An arginine on a loop of human immunoglobulin superfamily member 5 marks this binding site, where aromatic side chains from both chains of an antibody Fv gather around it. The target is the protein's Ig-like V-type domain. Nothing here is measured: every structure and outcome is a computed prediction.

Target: NEVIEGPQNARVLKGSQARFNCTVSQGWKLIMWALSDMVVLSVRPMEPIITNDRFTSQRYDQGGNFTSEMIIHNVEPSDSGNIRCSLQNSRLHGSAYLTVQ

Starting antibody: VH: QVQLVQSGAEVKKPGASVKVSCKASGYTFTSSSIHWVRQAPGQGLEWMGYIIKYTGIAKYAQNFQDRVTMTRDTSISTAYMELSRLRSDDTAVYYCARNKYSDTFDGFYYWGQGTTVTVSS VL: DIVMSQSPSSLSASVGDRVTITCKSSQSELYSEVILNTLAWYQQKPGKSPKLLIYWASKRASGVPDRFSGSGSGTDFTLTISSLQPEDFATYYCQQQINKLTFGQGTKLEIK

Predicted starting complex, target first:
Amino acid sequence: NEVIEGPQNARVLKGSQARFNCTVSQGWKLIMWALSDMVVLSVRPMEPIITNDRFTSQRYDQGGNFTSEMIIHNVEPSDSGNIRCSLQNSRLHGSAYLTVQ
Amino acid sequence: QVQLVQSGAEVKKPGASVKVSCKASGYTFTSSSIHWVRQAPGQGLEWMGYIIKYTGIAKYAQNFQDRVTMTRDTSISTAYMELSRLRSDDTAVYYCARNKYSDTFDGFYYWGQGTTVTVSS
Amino acid sequence: DIVMSQSPSSLSASVGDRVTITCKSSQSELYSEVILNTLAWYQQKPGKSPKLLIYWASKRASGVPDRFSGSGSGTDFTLTISSLQPEDFATYYCQQQINKLTFGQGTKLEIK
């Protein structure tokens, strides 16, 4: 299993939402979302593990692949930084950058 | 090889500030976040915050947010931690640290040697 | 926030003993997989900087002897030293990196 398509860079206004997608192949067991090298959201096949109220997720099935969308609510300039989605026990990941204006 | 070399010991009075430096070498300085961890005598490790790679934006642990400033000078590959309004319970060894690999959750492989800060009247 | 509680706070053991130190998560078993992918263990000798032993709960860092191993399930995560050596006298800390970075309070290992 692998990250097929990682998140894309985003520029968002202070106080709004930022959204990032990560599409993975079948057989995955855990997707971890990180903001600036801290895990802020994780997703298992059945349900998300929400560790912080500002970080939520949506899920989409796309022809047998799974897309996790991380949503960052009420963004602050200090949220600017690297965005990463990664799989369990793996250095394989997708990366993007959040700029909050 | 990666090295983190910290400034020397400091003796301060309550109410003063201290600024500890951490000079990095052996890697592209901005490609890895620098964390600060302190340890009071006989106590455990306490994370204070970090300077985020690439941007240099600092984020702080809640307990330190109103008293700590973390900065860096990329021209001399040096990170700084400044703690203000010192109290006697800020007496501790202060460490800088970083992960071995810049984009994984692999713990802190590289540590500075520590800087002892003593706050006494 | 996730609190990692270490046990025991201290112990004494003899050279050659098998020693197990536990780090317990304040969160439910649902968090076990995330913790297994972010948990680290450190060794710290008096007057020295911490040394990374284990990351991802079970992966040995470079240069760490294979007598050190890590594992975990549910809410309990362990560091095991299979045959204690004199140089293993130290304090041991677990660390997690979810939302923020926190350390366990430490376990002091004294060698008889």

Numbering runs sequentially along each chain, not by an antibody scheme. Each candidate modifies the working design, the best so far, and only improvements carry forward.

## Candidate 1

Q: Light-chain Tyr31 rests on target Ile49 and Thr51 and hydrogen-bonds to Ile50's backbone. Light-chain Tyr55 hydrogen-bonds to that loop arginine, Arg91. What do Tyr31Asn and Tyr55Asn do to the interaction?

A: They loosen the predicted interaction. Asn31 only grazes target Ile49, and Asn55 has no lasting contact. Asparagine probably lacks the reach, though either swap could be responsible.

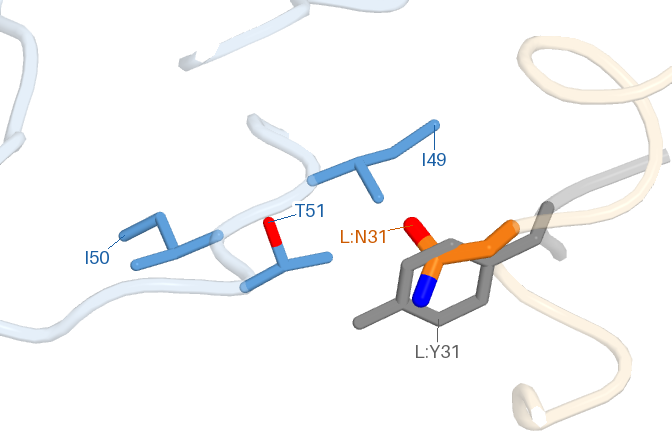
Light-chain Tyr31Asn beside target Ile49, Ile50 and Thr51, with the old side chain gray, the new orange and the target blue. These views use one predicted model apiece and draw its polar contacts as dashes; a bond that most other predictions lack is treated as absent in the text.

## Candidate 2

Q: Heavy-chain Ser33 hydrogen-bonds to target Asp37. Is binding up, down or flat after Ser33Tyr?

A: Down, in the model. Tyrosine lies against target Ser36 and Asp37, but the hydrogen bond disappears, as does heavy-chain Lys53's salt bridge to Asp37. The ring may crowd this polar patch.

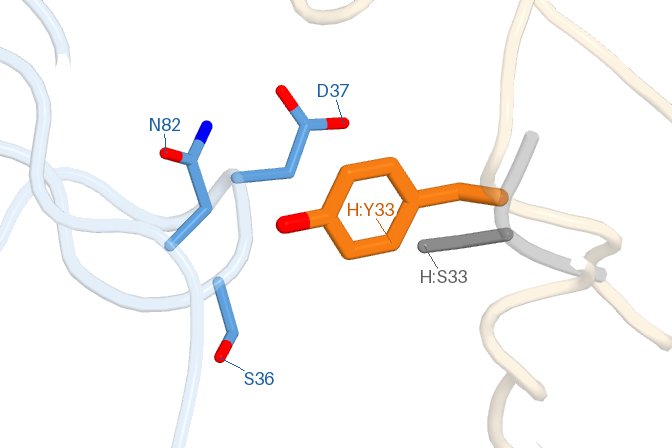
Heavy-chain Ser33Tyr near target Ser36, Asp37 and Asn82.

## Candidate 3

Q: Heavy-chain Ser102 just brushes target Asp37. Could Ser102Ala give a tighter hold?

A: No, the predicted hold stays similar. Alanine makes no consistent contact, suggesting the hydroxyl contributes little. Serine stays.

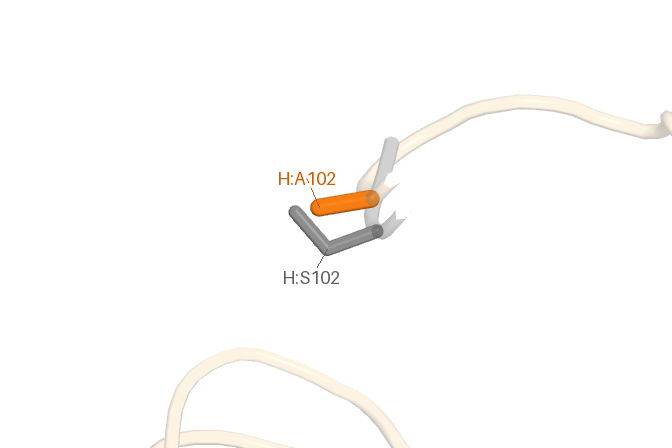
Heavy-chain Ser102Ala, with no target residue close enough to draw.

## Candidate 4

Q: Heavy-chain Lys53 forms a salt bridge with target Asp37, while heavy-chain Phe105 sits against target Met32, Ala34, Val39 and Arg84. Verdict on Lys53Arg with Phe105Asn?

A: Beneficial, by prediction, and both enter the working design. Arg53 keeps the bridge, despite sitting near positively charged target Arg84. Asn105 hydrogen-bonds to Arg84 and Asp37's backbone. Satisfying those polar groups may help, but neither swap is tested alone.

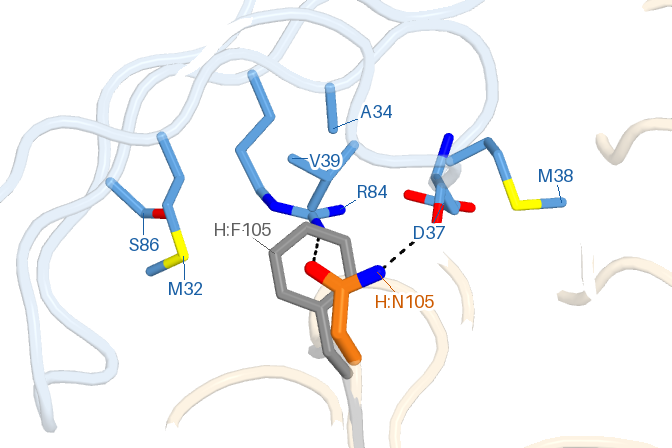
Heavy-chain Phe105Asn among target Met32, Asp37, Val39 and Arg84.

## Candidate 5

Q: Heavy-chain Asp103 hydrogen-bonds to target His93 and, through its own backbone, Arg84. Light-chain Lys100 skims target Met38. Tighter or looser after Asp103Tyr and Lys100Ser?

A: Much looser, the model says. Tyr103 keeps the backbone bond and leans on target Arg91 and His93, but loses the His93 hydrogen bond. Ser100 still skims Met38. Removing an acid near the target's arginines is the likelier cost.

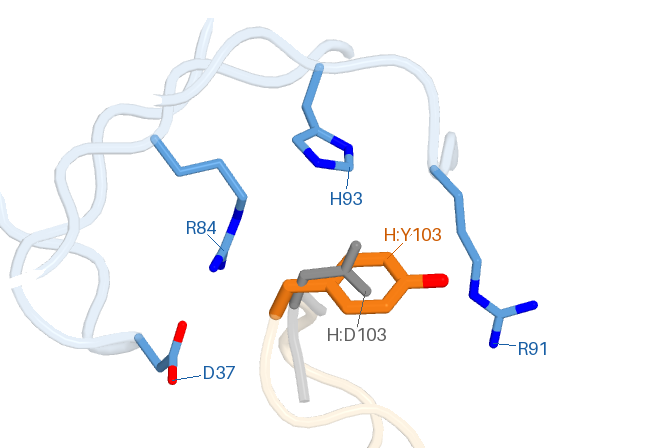
Heavy-chain Asp103Tyr with target Arg84, Arg91 and His93.

## Candidate 6

Q: Heavy-chain Tyr101 lies against target Arg91, and light-chain Glu33 against target Leu30. What do Tyr101Arg and Glu33Asp do to the interaction?

A: They sharply loosen the modelled interaction. Asp33 gains a salt bridge to target Arg44, but Arg101 puts positive charge beside Arg91. Repulsion plausibly outweighs the gain.

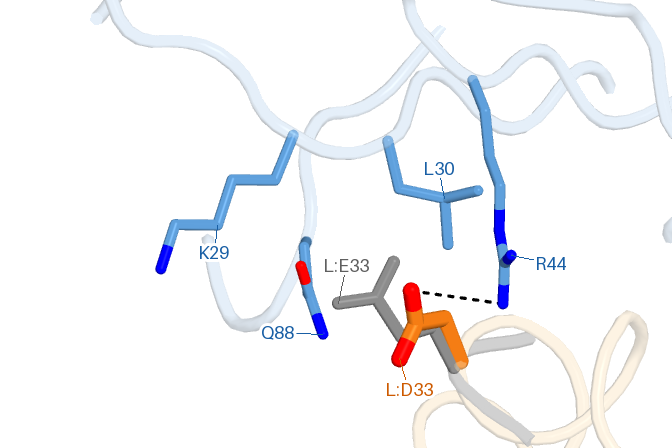
Light-chain Glu33Asp near target Leu30 and Arg44.

## Candidate 7

Q: Light-chain Leu30 touches target Arg44 and Glu47, and light-chain Glu33 touches the target's own Leu30. Up, down or flat after Leu30Ala and Glu33Leu?

A: Predicted binding is flat. Ala30 hardly reaches the target, while Leu33 meets target Lys29 and Leu30. Lost and gained packing may cancel.

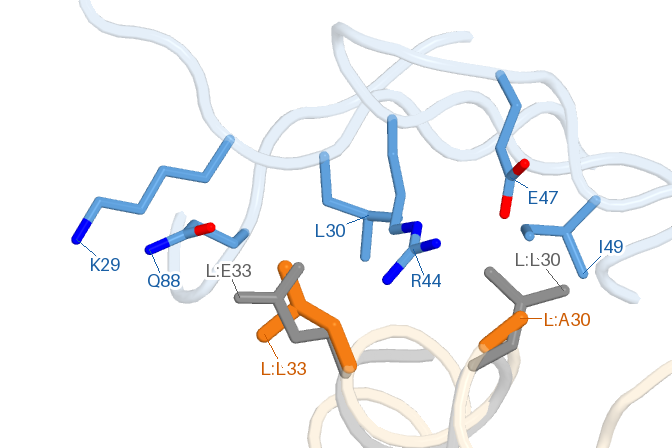
Light-chain Leu30Ala and Glu33Leu with target Lys29, Leu30, Arg44 and Glu47.

## Candidate 8

Q: Light-chain Asn99 hydrogen-bonds to target Thr51's side chain and backbone, and pairs backbones with target Val39. Could Asn99Asp tighten the hold?

A: No, a looser hold is predicted. Only the Val39 bond survives. Aspartate's side chain cannot donate a hydrogen bond as an amide can, which probably costs it Thr51.

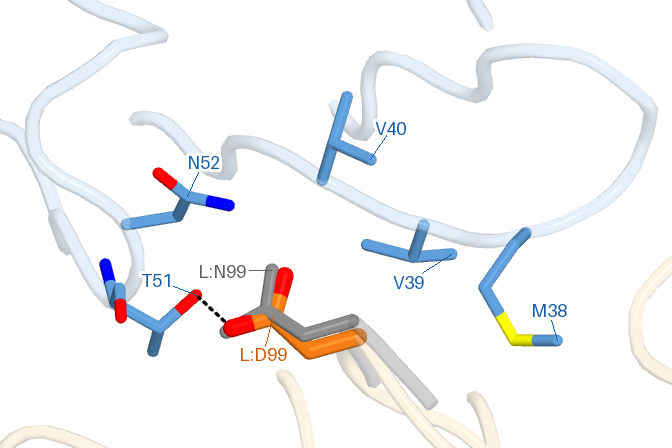
Light-chain Asn99Asp beside target Val39 and Thr51.

## Candidate 9

Q: Heavy-chain Thr55 touches target Ser80, and heavy-chain Asp103 engages target Arg84 and His93. Light-chain Asn37 nestles against target Leu30, Met32 and Gln88, hydrogen-bonding to Asn89's backbone. Verdict on Thr55Asn, Asp103Tyr and Asn37Ser?

A: Strongly detrimental, as computed. Asn55 bonds to target Ser80's backbone, but Tyr103 loses the His93 hydrogen bond and Ser37 retains only Met32. Both losses may contribute.

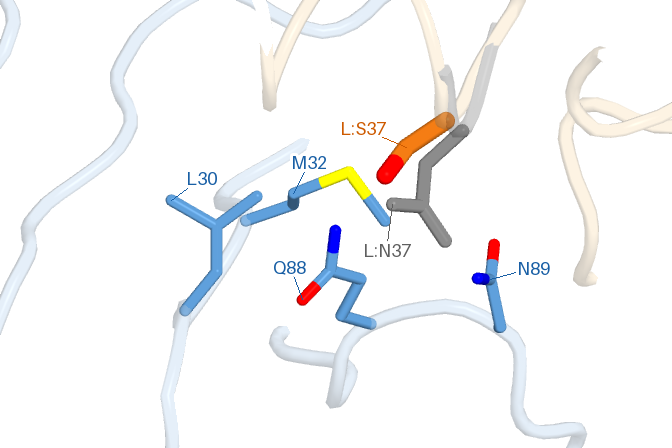
Light-chain Asn37Ser with target Leu30, Met32, Gln88 and Asn89.

## Candidate 10

Q: Light-chain Asn37 still has that packing and its bond to target Asn89. Tighter or looser after Asn37Leu alone?

A: Far looser, by prediction. Leucine touches target Met32 and Gln88 but makes no hydrogen bond to their neighborhood. Since it is similar in size, the missing polar link is the likely problem.

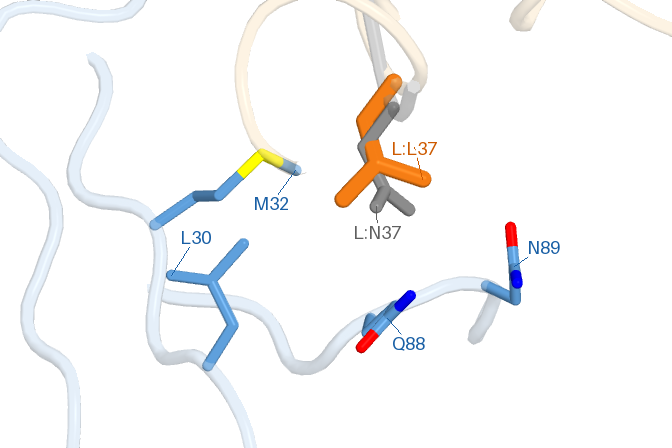
Light-chain Asn37Leu near target Met32, Gln88 and Asn89.

## Candidate 11

Q: Heavy-chain Ile52 rests on target Ser36, and light-chain Asn99 bonds to target Val39 and Thr51. What do Ile52Asn and Asn99Arg do to the interaction?

A: They are predicted to loosen it greatly. The antibody cannot be placed reliably on the target, so contacts offer no explanation.

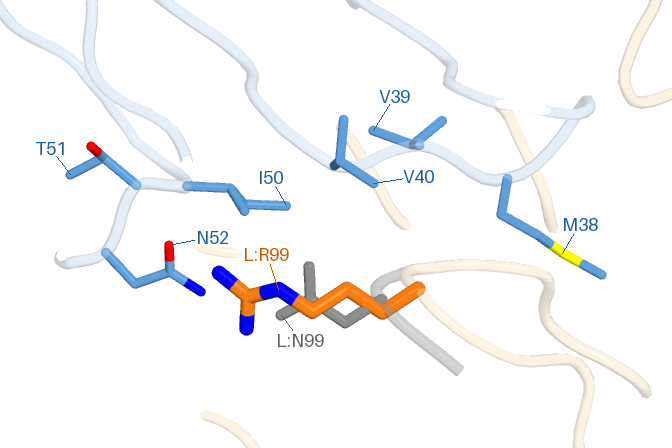
Light-chain Asn99Arg with target Val39, Thr51 and Asn52.

## Candidate 12

Q: Heavy-chain Ile52 meets target Ser36, while heavy-chain Ser102 and light-chain Lys100 graze target Asp37 and Met38, respectively. Up, down or flat after Ile52Val, Ser102Ala and Lys100Ser?

A: Predicted binding goes up, and all three join the working design. The smaller side chains keep essentially the same contacts, which leaves the gain unexplained.

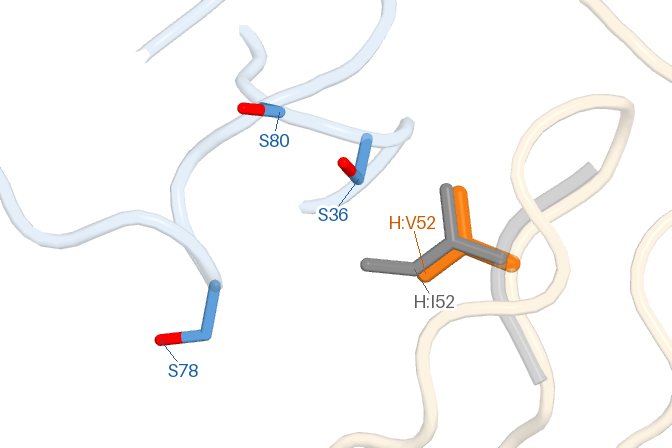
Heavy-chain Ile52Val beside target Ser36, Ser78 and Ser80.

## Candidate 13

Q: Heavy-chain Asp103 now rests on target His93, its backbone still bonded to target Arg84. Could Asp103His give a tighter hold?

A: No, the computed hold is much looser. Histidine makes the same contacts, so the likely loss is negative charge near target Arg84 and Arg91. That also fits both Asp103Tyr candidates.

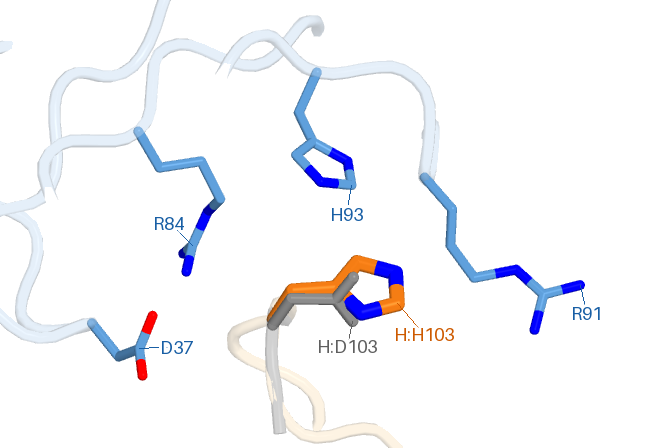
Heavy-chain Asp103His among target Arg84, Arg91 and His93.

## Candidate 14

Q: Heavy-chain Tyr101 leans on target Arg91, and light-chain Gln97 brushes target Met38 and Val39. Verdict on Tyr101Asp with Gln97Val?

A: Detrimental, in the model. Asp101 forms a salt bridge with Arg91 and Val97 pairs backbones with Val39, so the new bonds don't explain it. Losing the ring's packing may cost more than they return.

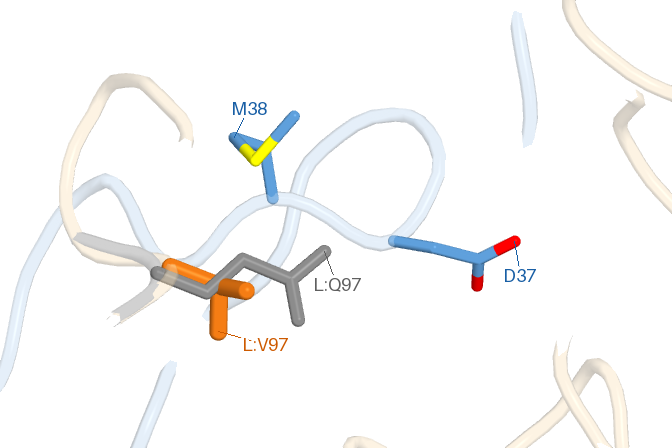
Light-chain Gln97Val near target Asp37 and Met38.

## Candidate 15

Q: Heavy-chain Asp106 has no stable partner on the target. Tighter or looser after Asp106Glu?

A: Tighter, by prediction, and the working design takes the swap. Glu106 forms a salt bridge with target Arg91. The extra methylene probably brings the same charge within reach, while heavy-chain Tyr101 keeps its packing.

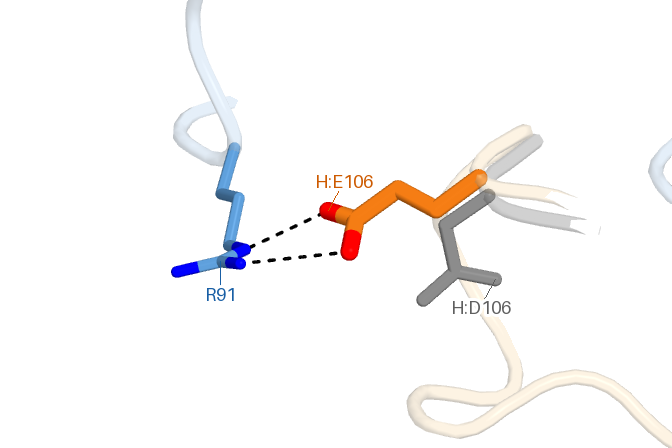
Heavy-chain Asp106Glu beside target Arg91.

## Candidate 16

Q: Light-chain Leu30 touches target Glu47. What does Leu30Tyr do to the interaction?

A: It loosens the predicted interaction. Tyrosine adds packing with target Ile49 and a hydrogen bond to Pro48's backbone, while light-chain Val34 loses target Leu30. The ring may unsettle the antibody's loop, but the cause is unclear.

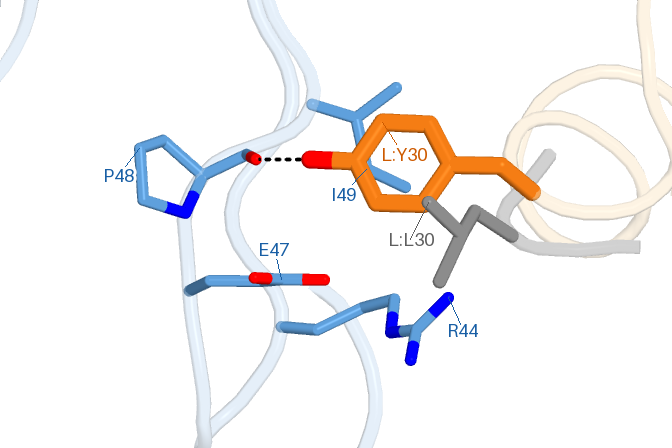
Light-chain Leu30Tyr with target Glu47, Pro48 and Ile49.

## Candidate 17

Q: Light-chain Leu30 touches target Glu47, and light-chain Val34 touches target Leu30, Met32 and Ser42. Light-chain Asn37 bonds to target Asn89. Up, down or flat after Leu30Ile, Val34Ile and Asn37Pro?

A: Flat, as modelled. Ile30 loses regular contact and Ile34 shifts to target Thr51. Pro37 sits against target Leu30 and Met32, and its backbone hydrogen-bonds to Gln88, perhaps replacing asparagine's link to that loop.

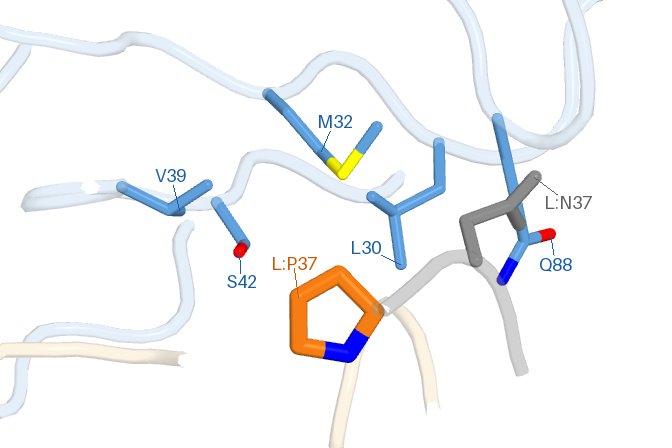
Light-chain Asn37Pro near target Leu30, Met32 and Gln88, with the old binder overlaid on the new pose.

## Candidate 18

Q: Heavy-chain Val52 and Thr55 touch target Ser36 and Tyr97, respectively. Light-chain Tyr31 hydrogen-bonds to target Ile50's backbone. Could Val52Gln, Thr55Trp and Tyr31Phe tighten the hold?

A: No, a far looser hold is predicted. Gln52 hydrogen-bonds to Ser36, and Trp55 moves to target Ser80. Phe31 keeps its packing but loses the Ile50 bond. The missing hydroxyl or the added heavy-chain bulk could be responsible.

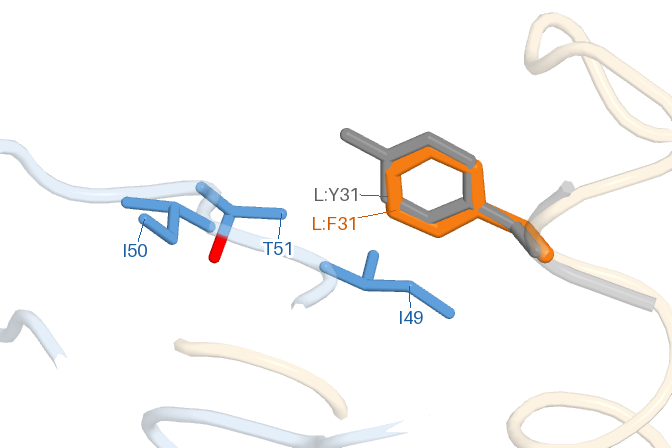
Light-chain Tyr31Phe beside target Ile49, Ile50 and Thr51.

## What this target wants

The best design is candidate 15, predicted to bind far better than the start. It carries heavy-chain Ile52Val, Lys53Arg, Ser102Ala, Phe105Asn and Asp106Glu, plus light-chain Lys100Ser.

Final antibody: VH: QVQLVQSGAEVKKPGASVKVSCKASGYTFTSSSIHWVRQAPGQGLEWMGYIVRYTGIAKYAQNFQDRVTMTRDTSISTAYMELSRLRSDDTAVYYCARNKYADTNEGFYYWGQGTTVTVSS VL: DIVMSQSPSSLSASVGDRVTITCKSSQSELYSEVILNTLAWYQQKPGKSPKLLIYWASKRASGVPDRFSGSGSGTDFTLTISSLQPEDFATYYCQQQINSLTFGQGTKLEIK

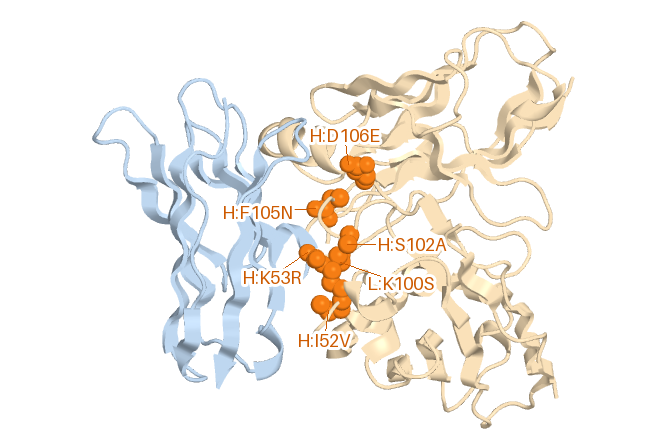
The final complex, with the target pale blue, the binder pale orange and side chains that differ from the start as orange spheres.

The predictions favor acids facing the target's Arg84, Arg91 and His93 patch: heavy-chain Asp103 and the longer Glu106, with heavy-chain Tyr101 and light-chain Tyr55 and Trp56 around Arg91. Near target Asp37, they favor heavy-chain Arg53 and Asn105 together, and a small side chain at heavy-chain 33. Compact residues at heavy-chain 52 and 102 and light-chain 100 are favored as a group.

On the light chain, they favor packing combined with hydrogen bonds: Tyr31 to target Ile50, Asn99 to target Thr51, and position 37 to target Asn89 or Gln88.

They disfavor removing the charge at heavy-chain 103, tyrosine at heavy-chain 33 or light-chain 30, leucine at light-chain 37 and aspartate at light-chain 99. Replacing heavy-chain Tyr101 with either charge also looks unfavorable, though that evidence comes only from combined swaps.